# Fitting a nanobody to a mixed surface on FilI

The site considered here, on the methanogenesis regulatory histidine kinase FilI of Methanothrix harundinacea, mixes hydrophobic side chains with charged residues and exposed backbone. A binder has to cover the greasy parts while offering partners to the polar groups it cuts off from water. All structures and outcomes below were predicted computationally, and none was tested by experiment.

Target sequence: RDRLLSASAAASYSLLVNYDIDQIIIDVLQLLGEAVEADRAYIFENQTVDGEVLMSQRYEWTKGEVEPQINNPVLQSLPYHPDSSTFYEIISRGRPYVGLVKDLPESERAYLAPQGIVSILIVPIFVEDRLWGFIGFDDCHRERFWSNGEISVLQVAAGSIGGAFIR

Starting nanobody: DVQLVESGGGLVQPGGSLRLSCAASGFTFSRYHMGWFRQAPGKEREFIGMINDSGGSTFYADSEKGRFTISRDNSKNTLYLQMNSLRPEDTAVYYCAASLFWSDYYEYDYWGQGTLVTVSS

Structure prediction before any mutation:
């Protein structure tokens, strides 16, 4: 746990002192992803098109030989499907979305399972009280339990990321 | 009306064993992950462990180190906690709780009233 606290502090400091947002976000994803021993860490950005909120992957870090998803076209302009999933409702209220992929609704398993994801954690990113997007972490090997301590630290990191996007 | 009712608490000698039950009603038990918590006098509530909705996956807090076993029977809407090698430090009120998420992060959706376990000579 000390590794995650140290990584979160370093990430927050980098976001405060540097102005090259794209480079810093990539470095932050690596720092956090390694500290939590995830297989992927990524950021999605929301867009509103004709009154519908869509999500698109913008940044990714992968561990070793884990297959990247940054060029996966399924993960661009992807609807949240609020009629068949509670994902948007949960994260738009500022709450993390977490679980084993095998236990999630079919609407989510349909695009998560083909990526090889076994366990997932999503933390929302707010910019000026709007749900800008989210940061996510995948475990592709284990039925990972995401603890309160891990999630709370990652919520602080997500806040720092949101603050950097304001600037 | 949702209820979680723990039973099986009581007085037990150090080194003894006890099996707690949690009977669930008023919701679809098989859709929820189930957790056990405890709260000793004057202490914060402590997470013991969790079992997923099907019973195929379990997680235990590091402090329990193999003394406790969580199981469930979805046909009986019942959650269990088997406690072995009990110590005076295990004296607490034990609570079951239900969650839709595989984590100890959230306030759980439903909570039992608790059952007292006392470990004493």
């Amino acid at each position: 746990r000390d590794r995650l606290l140290s990584a979160s502090a370093a990430a927050s400091y980098s976001l405060l002192v540097n102005y090259d947002i794209d480079q810093i976000i990539i470095d932050v994803l690596q720092l956090l992803g390694e500290a939590v021993e995830a297989d992927r860490a990524y950021i999605f950005e929301n867009q509103t098109v004709d009154g519908e909120v869509l999500m698109s992957q913008r940044y990714e870090w992968t561990k070793g030989e884990v297959e990247p998803q940054i060029n996966n076209p399924v993960l661009q302009s992807l609807p949240y499907h609020p009629d068949s999933s509670t994902f948007y409702e949960i994260i738009s209220r500022g709450r993390p979305y977490v679980g084993l992929v095998k236990d999630l609704p079919e609407s989510e398993r349909a695009y998560l399972a083909p990526q090889g994801i076994v366990s997932i954690l999503i933390v929302p990113i707010f910019v000026e009280d709007r749900l800008w997007g989210f940061i996510g972490f995948d475990d592709c090997h284990r039925e990972r339990f995401w603890s309160n301590g891990e999630i709370s630290v990652l919520q602080v990191a997500a806040g720092s990321i949101g603050g950097a996007f304001i600037r | 009306d949702v209820q979680l009712v723990e039973s099986g608490g009581g007085l037990v000698q150090p080194g003894g064993s006890l099996r707690l039950s949690c009977a669930a009603s008023g919701f679809t038990f098989s859709r929820y992950h189930m957790g056990w918590f405890r709260q000793a006098p004057g202490k914060e509530r402590e997470f013991i462990g969790m079992i997923n909705d099907s019973g195929g996956s379990t997680f235990y807090a590091d402090s329990e180190k193999g003394r406790f076993t969580i199981s469930r029977d979805n046909s009986k809407n019942t959650l269990y906690l088997q406690m072995n090698s009990l110590r005076p430090e295990d004296t607490a009120v034990y609570y079951c709780a239900a969650s839709l998420f595989w984590s100890d992060y959230y306030e759980y959706d439903y909570w039992g009233q608790g059952t007292l376990v006392t470990v004493s000579s």

Residues are numbered sequentially along each chain, not by an antibody scheme. At the start, the binder's F47, M50, F59 and W102 gathered around F145 in a target loop, while its CDR3 also reached target residues including P96, V98 and N148. Each design was made from the running best, initially this nanobody, and compared with it.

## 1. F59W

The CDR2 swap F59W left predicted binding about the same. Phenylalanine had rested against target F145, and the larger indole also reached S147. Elsewhere, binder F101 lost its packing with target V98, as did binder Y106 with target P96. Gains and losses may have cancelled, and the swap was not kept.

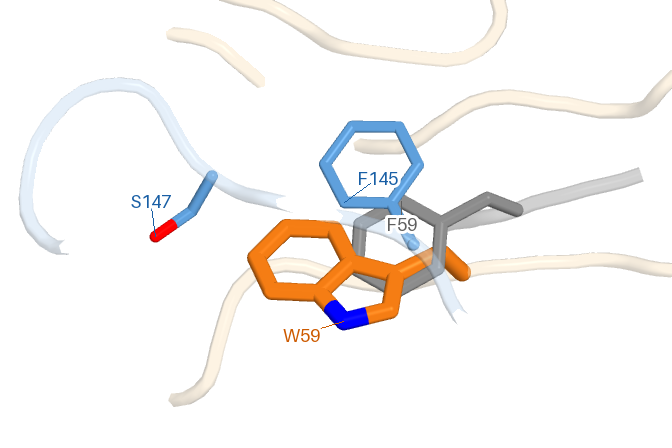
F59W beside target F145 and S147, with the old side chain gray, the new one orange and target residues blue. Here and below, any dashes link polar atoms that lie close in one sampled model; only those that persist from model to model count as bonds in the text.

## 2. S103Y/D104T

With S103Y/D104T in CDR3, the design was expected to be a far weaker binder. Binder S103 had touched target V98 and hydrogen-bonded to the backbone of W146. Binder D104 had lain against target F145, S147 and N148, bonding to the N148 backbone. Neither replacement could be placed reliably. Tyrosine may have been too bulky, or threonine a poor substitute for a carboxylate, but the effects could not be separated. Both were dropped.

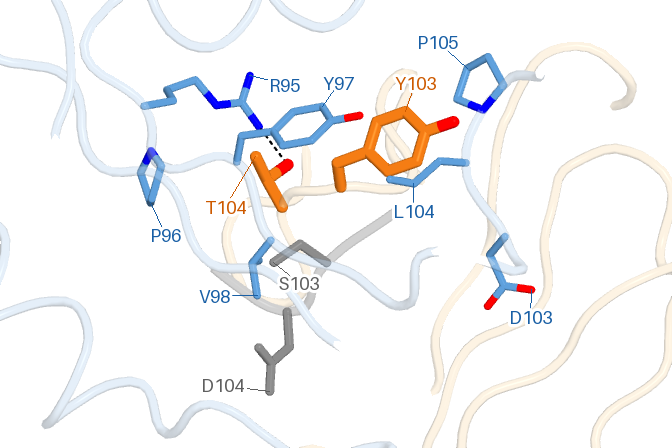
S103Y/D104T, with the old binder laid onto the new pose, near target P96, Y97, V98 and D103.

## 3. S103N/Y106W

Pairing S103N with Y106W gave a much weaker predicted binder, so the start remained the running best. Binder Y106 had packed against target R95 and P96 and hydrogen-bonded to the P96 backbone. Both swaps enlarged residues that met the target's main chain, so crowding was plausible, but the new pose was too uncertain to implicate either.

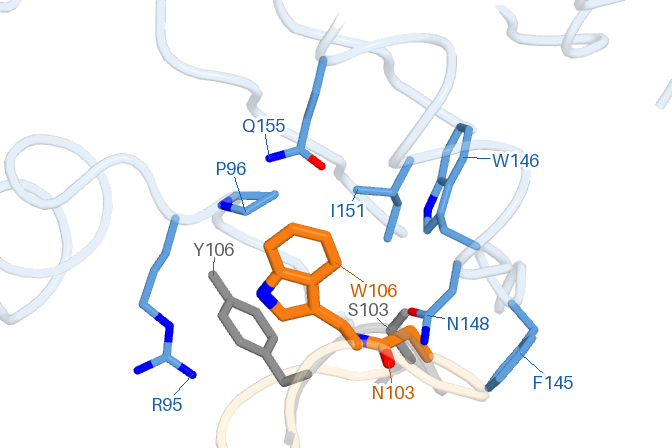
S103N/Y106W with target residues including R95, P96, W146 and N148.

## 4. L100K/S103T

The L100K/S103T design was expected to be a far stronger binder and became the running best. Binder L100 had made no steady contact, and lysine only grazed target D103, though its positive charge may have suited that acidic neighbour. Threonine preserved serine's contact with target V98 and its bond to the W146 backbone, adding a methyl group that could restrict the loop's motion.

Elsewhere, binder Y106 gained a hydrogen bond to the backbone of target V98, and binder F59 reached target S147. Some contacts disappeared, including the bond from binder S57 to target E143. Neither swap could be credited alone.

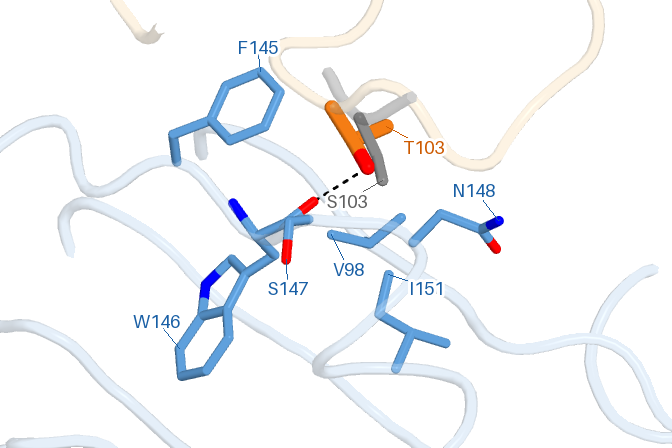
S103T with target residues including V98, F145 and W146.

## 5. F59W

On this new background, F59W made no appreciable difference to expected binding. Tryptophan covered target F145 and S147, as phenylalanine now did, and binder Y106 picked up target R95. The extra ring apparently added little, and F59 stayed.

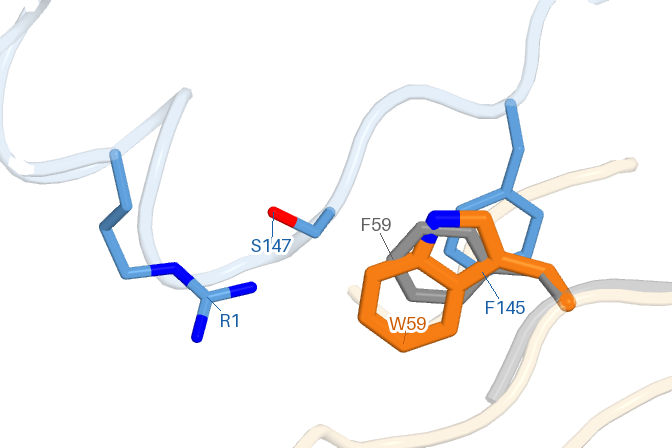
F59W with target R1, F145 and S147.

## 6. F59R

Predicted binding also held level with F59R, which was not carried forward. Arginine kept contact with target F145 but not S147. Binder N52 lost a bond to target E143, while binder F101 and Y106 gained packing with target L104 and R95, respectively. Arginine's long chain and flat guanidinium can lie against a ring, which may explain how it stood in for an aromatic residue.

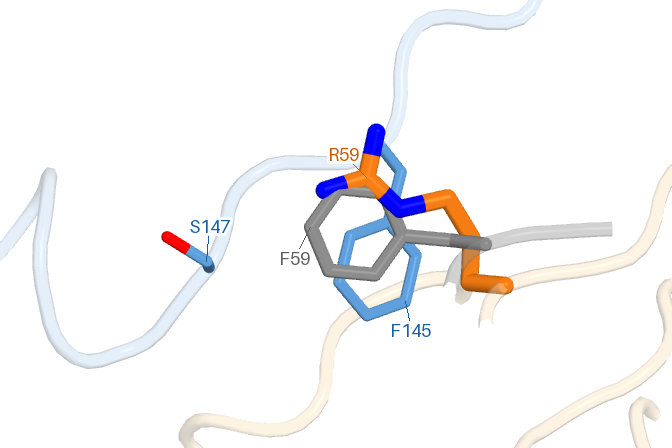
F59R beside target F145 and S147.

## 7. Y105A

The Y105A design was expected to bind about as well as the running best. Tyrosine had touched target P96, N148 and I151 and hydrogen-bonded to Q155, whereas alanine reached only N148. The contacts did not explain why this loss cost so little, a reminder that a well-connected side chain can be dispensable. Y105 was retained.

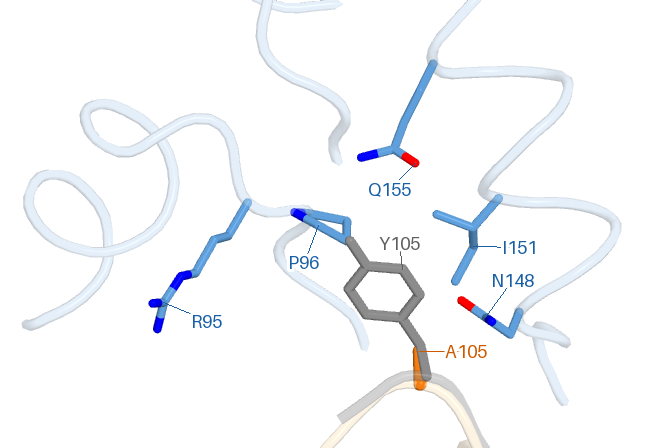
Y105A with target residues including P96, N148, I151 and Q155.

## 8. K100L/D104N

Combining K100L with D104N produced a far weaker predicted binder, and neither swap was kept. The first removed the lysine near target D103. The second put a neutral amide in place of the carboxylate at the target's N148 backbone. No dependable pose emerged. Asparagine is close to aspartate in size, suggesting that charge mattered, but both positions lost a charge at once.

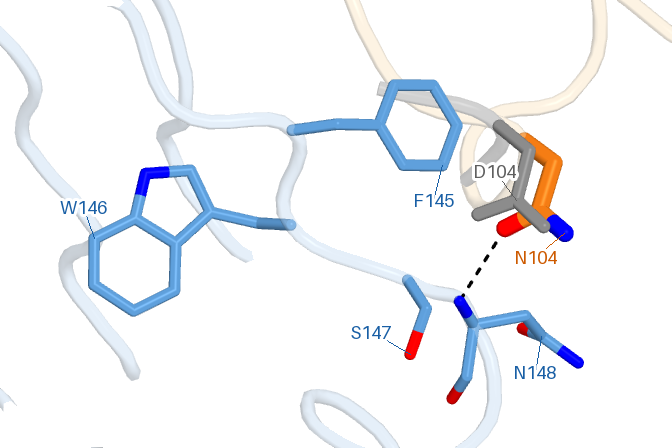
D104N beside target F145, W146, S147 and N148.

## 9. F59Y

F59Y was expected to make a slightly stronger binder and joined the running best. Tyrosine lay against target F145 and S147 just as phenylalanine had. No new hydrogen bond appeared for its hydroxyl, so the contacts left this small gain unexplained.

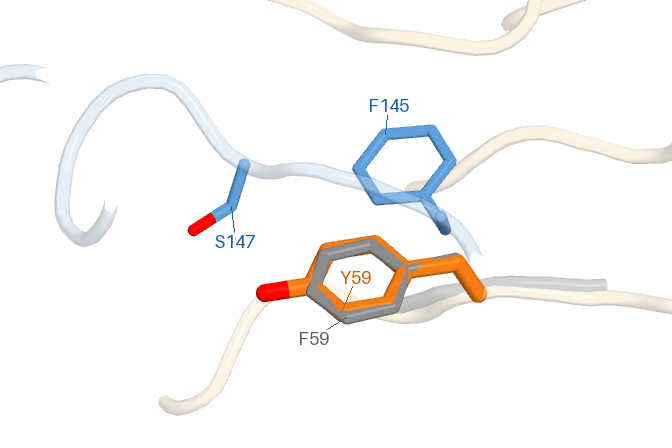
F59Y beside target F145 and S147.

## 10. D104Q

On its own, D104Q weakened predicted binding sharply and was discarded. Aspartate had fitted against target F145, S147 and N148, where a loop enters a helix, but glutamine had no reliable placement. A short carboxylate is well suited to the exposed backbone NH groups at the start of a helix. That interpretation also fitted the designs carrying threonine or asparagine here, although only this one isolated the position.

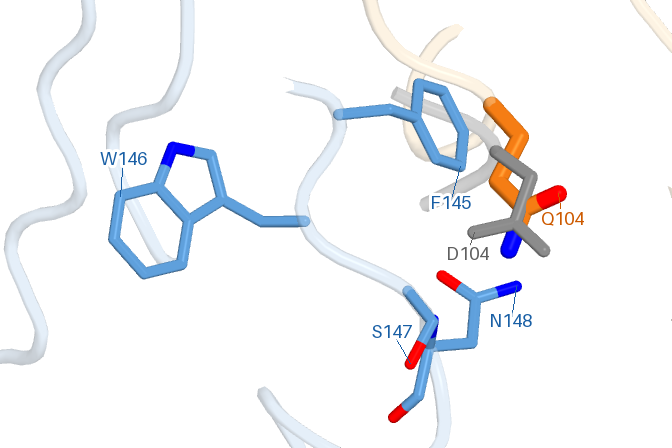
D104Q beside target F145, W146, S147 and N148.

## 11. M50A

With M50A in CDR2, the nanobody was expected to be a stronger binder, and it became the running best. Alanine still touched target F145, as methionine had. Removing a long, flexible side chain may have let that ring settle among the surrounding binder aromatics, though the unchanged contacts could not confirm this.

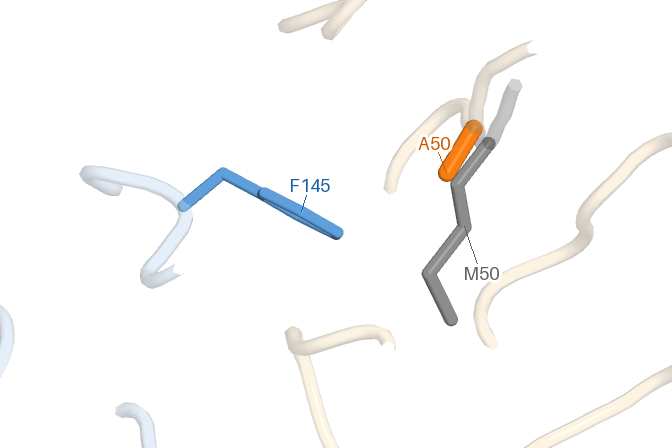
M50A beside target F145.

## 12. Y106Q

Y106Q yielded a weaker predicted binder, so tyrosine stayed. Binder Y106 had packed against target R95 and V98 and bonded to the backbones of P96 and V98. Glutamine merely brushed the latter two, and new packing between binder H33 and target D103 did not make up the difference. A flexible amide probably could not reproduce the ring's broad surface and reach.

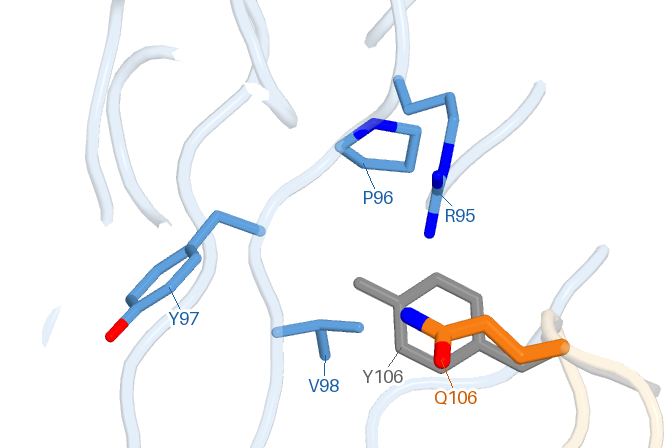
Y106Q with target R95, P96, Y97 and V98.

## 13. Y59V

After Y59V, the design was expected to be a much weaker binder and was set aside. Tyrosine's packing with target F145 and S147 gave way to an uncertain pose. Since phenylalanine, tryptophan and arginine had all been tolerated, valine probably lacked reach or a flat face. The small alanine now at binder position 50 may have made that shortfall more costly.

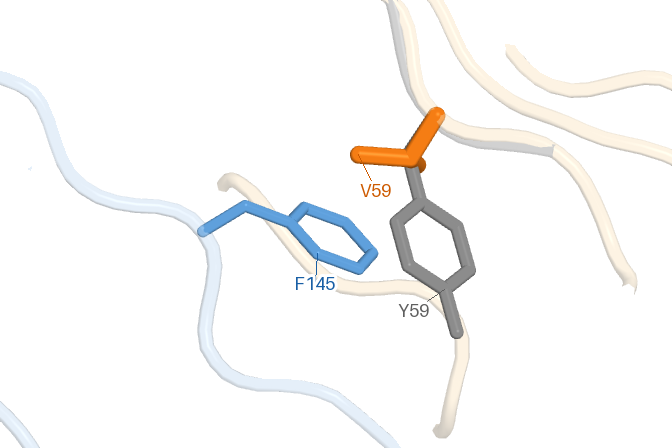
Y59V near target F145, with the old binder laid onto the new pose.

## 14. W102V

The CDR3 swap W102V caused a large fall in predicted binding and was not kept. Tryptophan had spanned target L100 and F145 and hydrogen-bonded to the backbone of target E143. Valine could not be positioned with confidence. Although hydrophobic, it has neither the indole's breadth nor its NH donor, and either loss could have mattered.

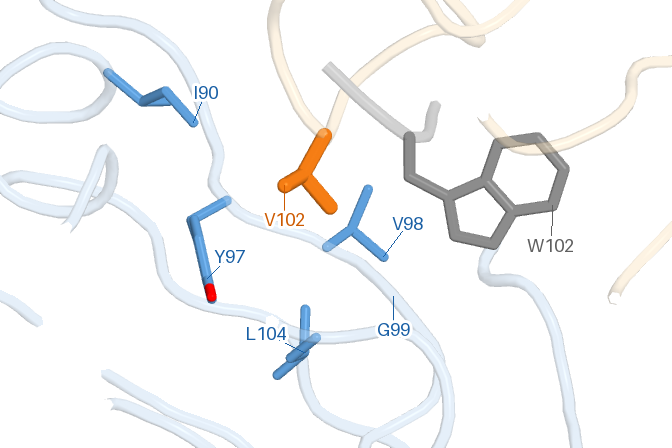
W102V, with the old binder laid onto the new pose, near target I90, Y97, V98, G99 and L104.

## What the target wants from a binder

The best design overall was design 11, carrying M50A/F59Y/L100K/S103T. It was expected to be a far stronger binder than the start, and its interface was modelled with confidence.

Final sequence: DVQLVESGGGLVQPGGSLRLSCAASGFTFSRYHMGWFRQAPGKEREFIGAINDSGGSTYYADSEKGRFTISRDNSKNTLYLQMNSLRPEDTAVYYCAASKFWTDYYEYDYWGQGTLVTVSS

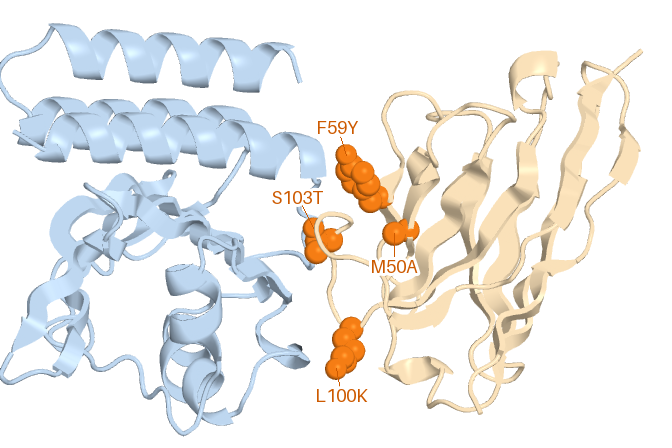
The final complex, with the target pale blue, the binder pale orange and side chains that differ from the start as orange spheres.

The predictions favored a pocket around target F145, lined by binder F47 and W102, a small residue at 50 and a large, flat-faced one at 59, with tyrosine slightly ahead. They also favored hydrogen bonds to the target's backbone: from binder T103 to W146, from binder D104 to N148, and from binder Y106 to P96 and V98. Binder K100 and T103 were supported as a pair, while the ring of binder Y105 appeared optional.

The single swaps to avoid were valine at binder position 59 or 102 and glutamine at 104 or 106. Larger residues at binder position 103 and other neutral replacements for D104 also looked unfavorable, though that evidence came only from paired swaps.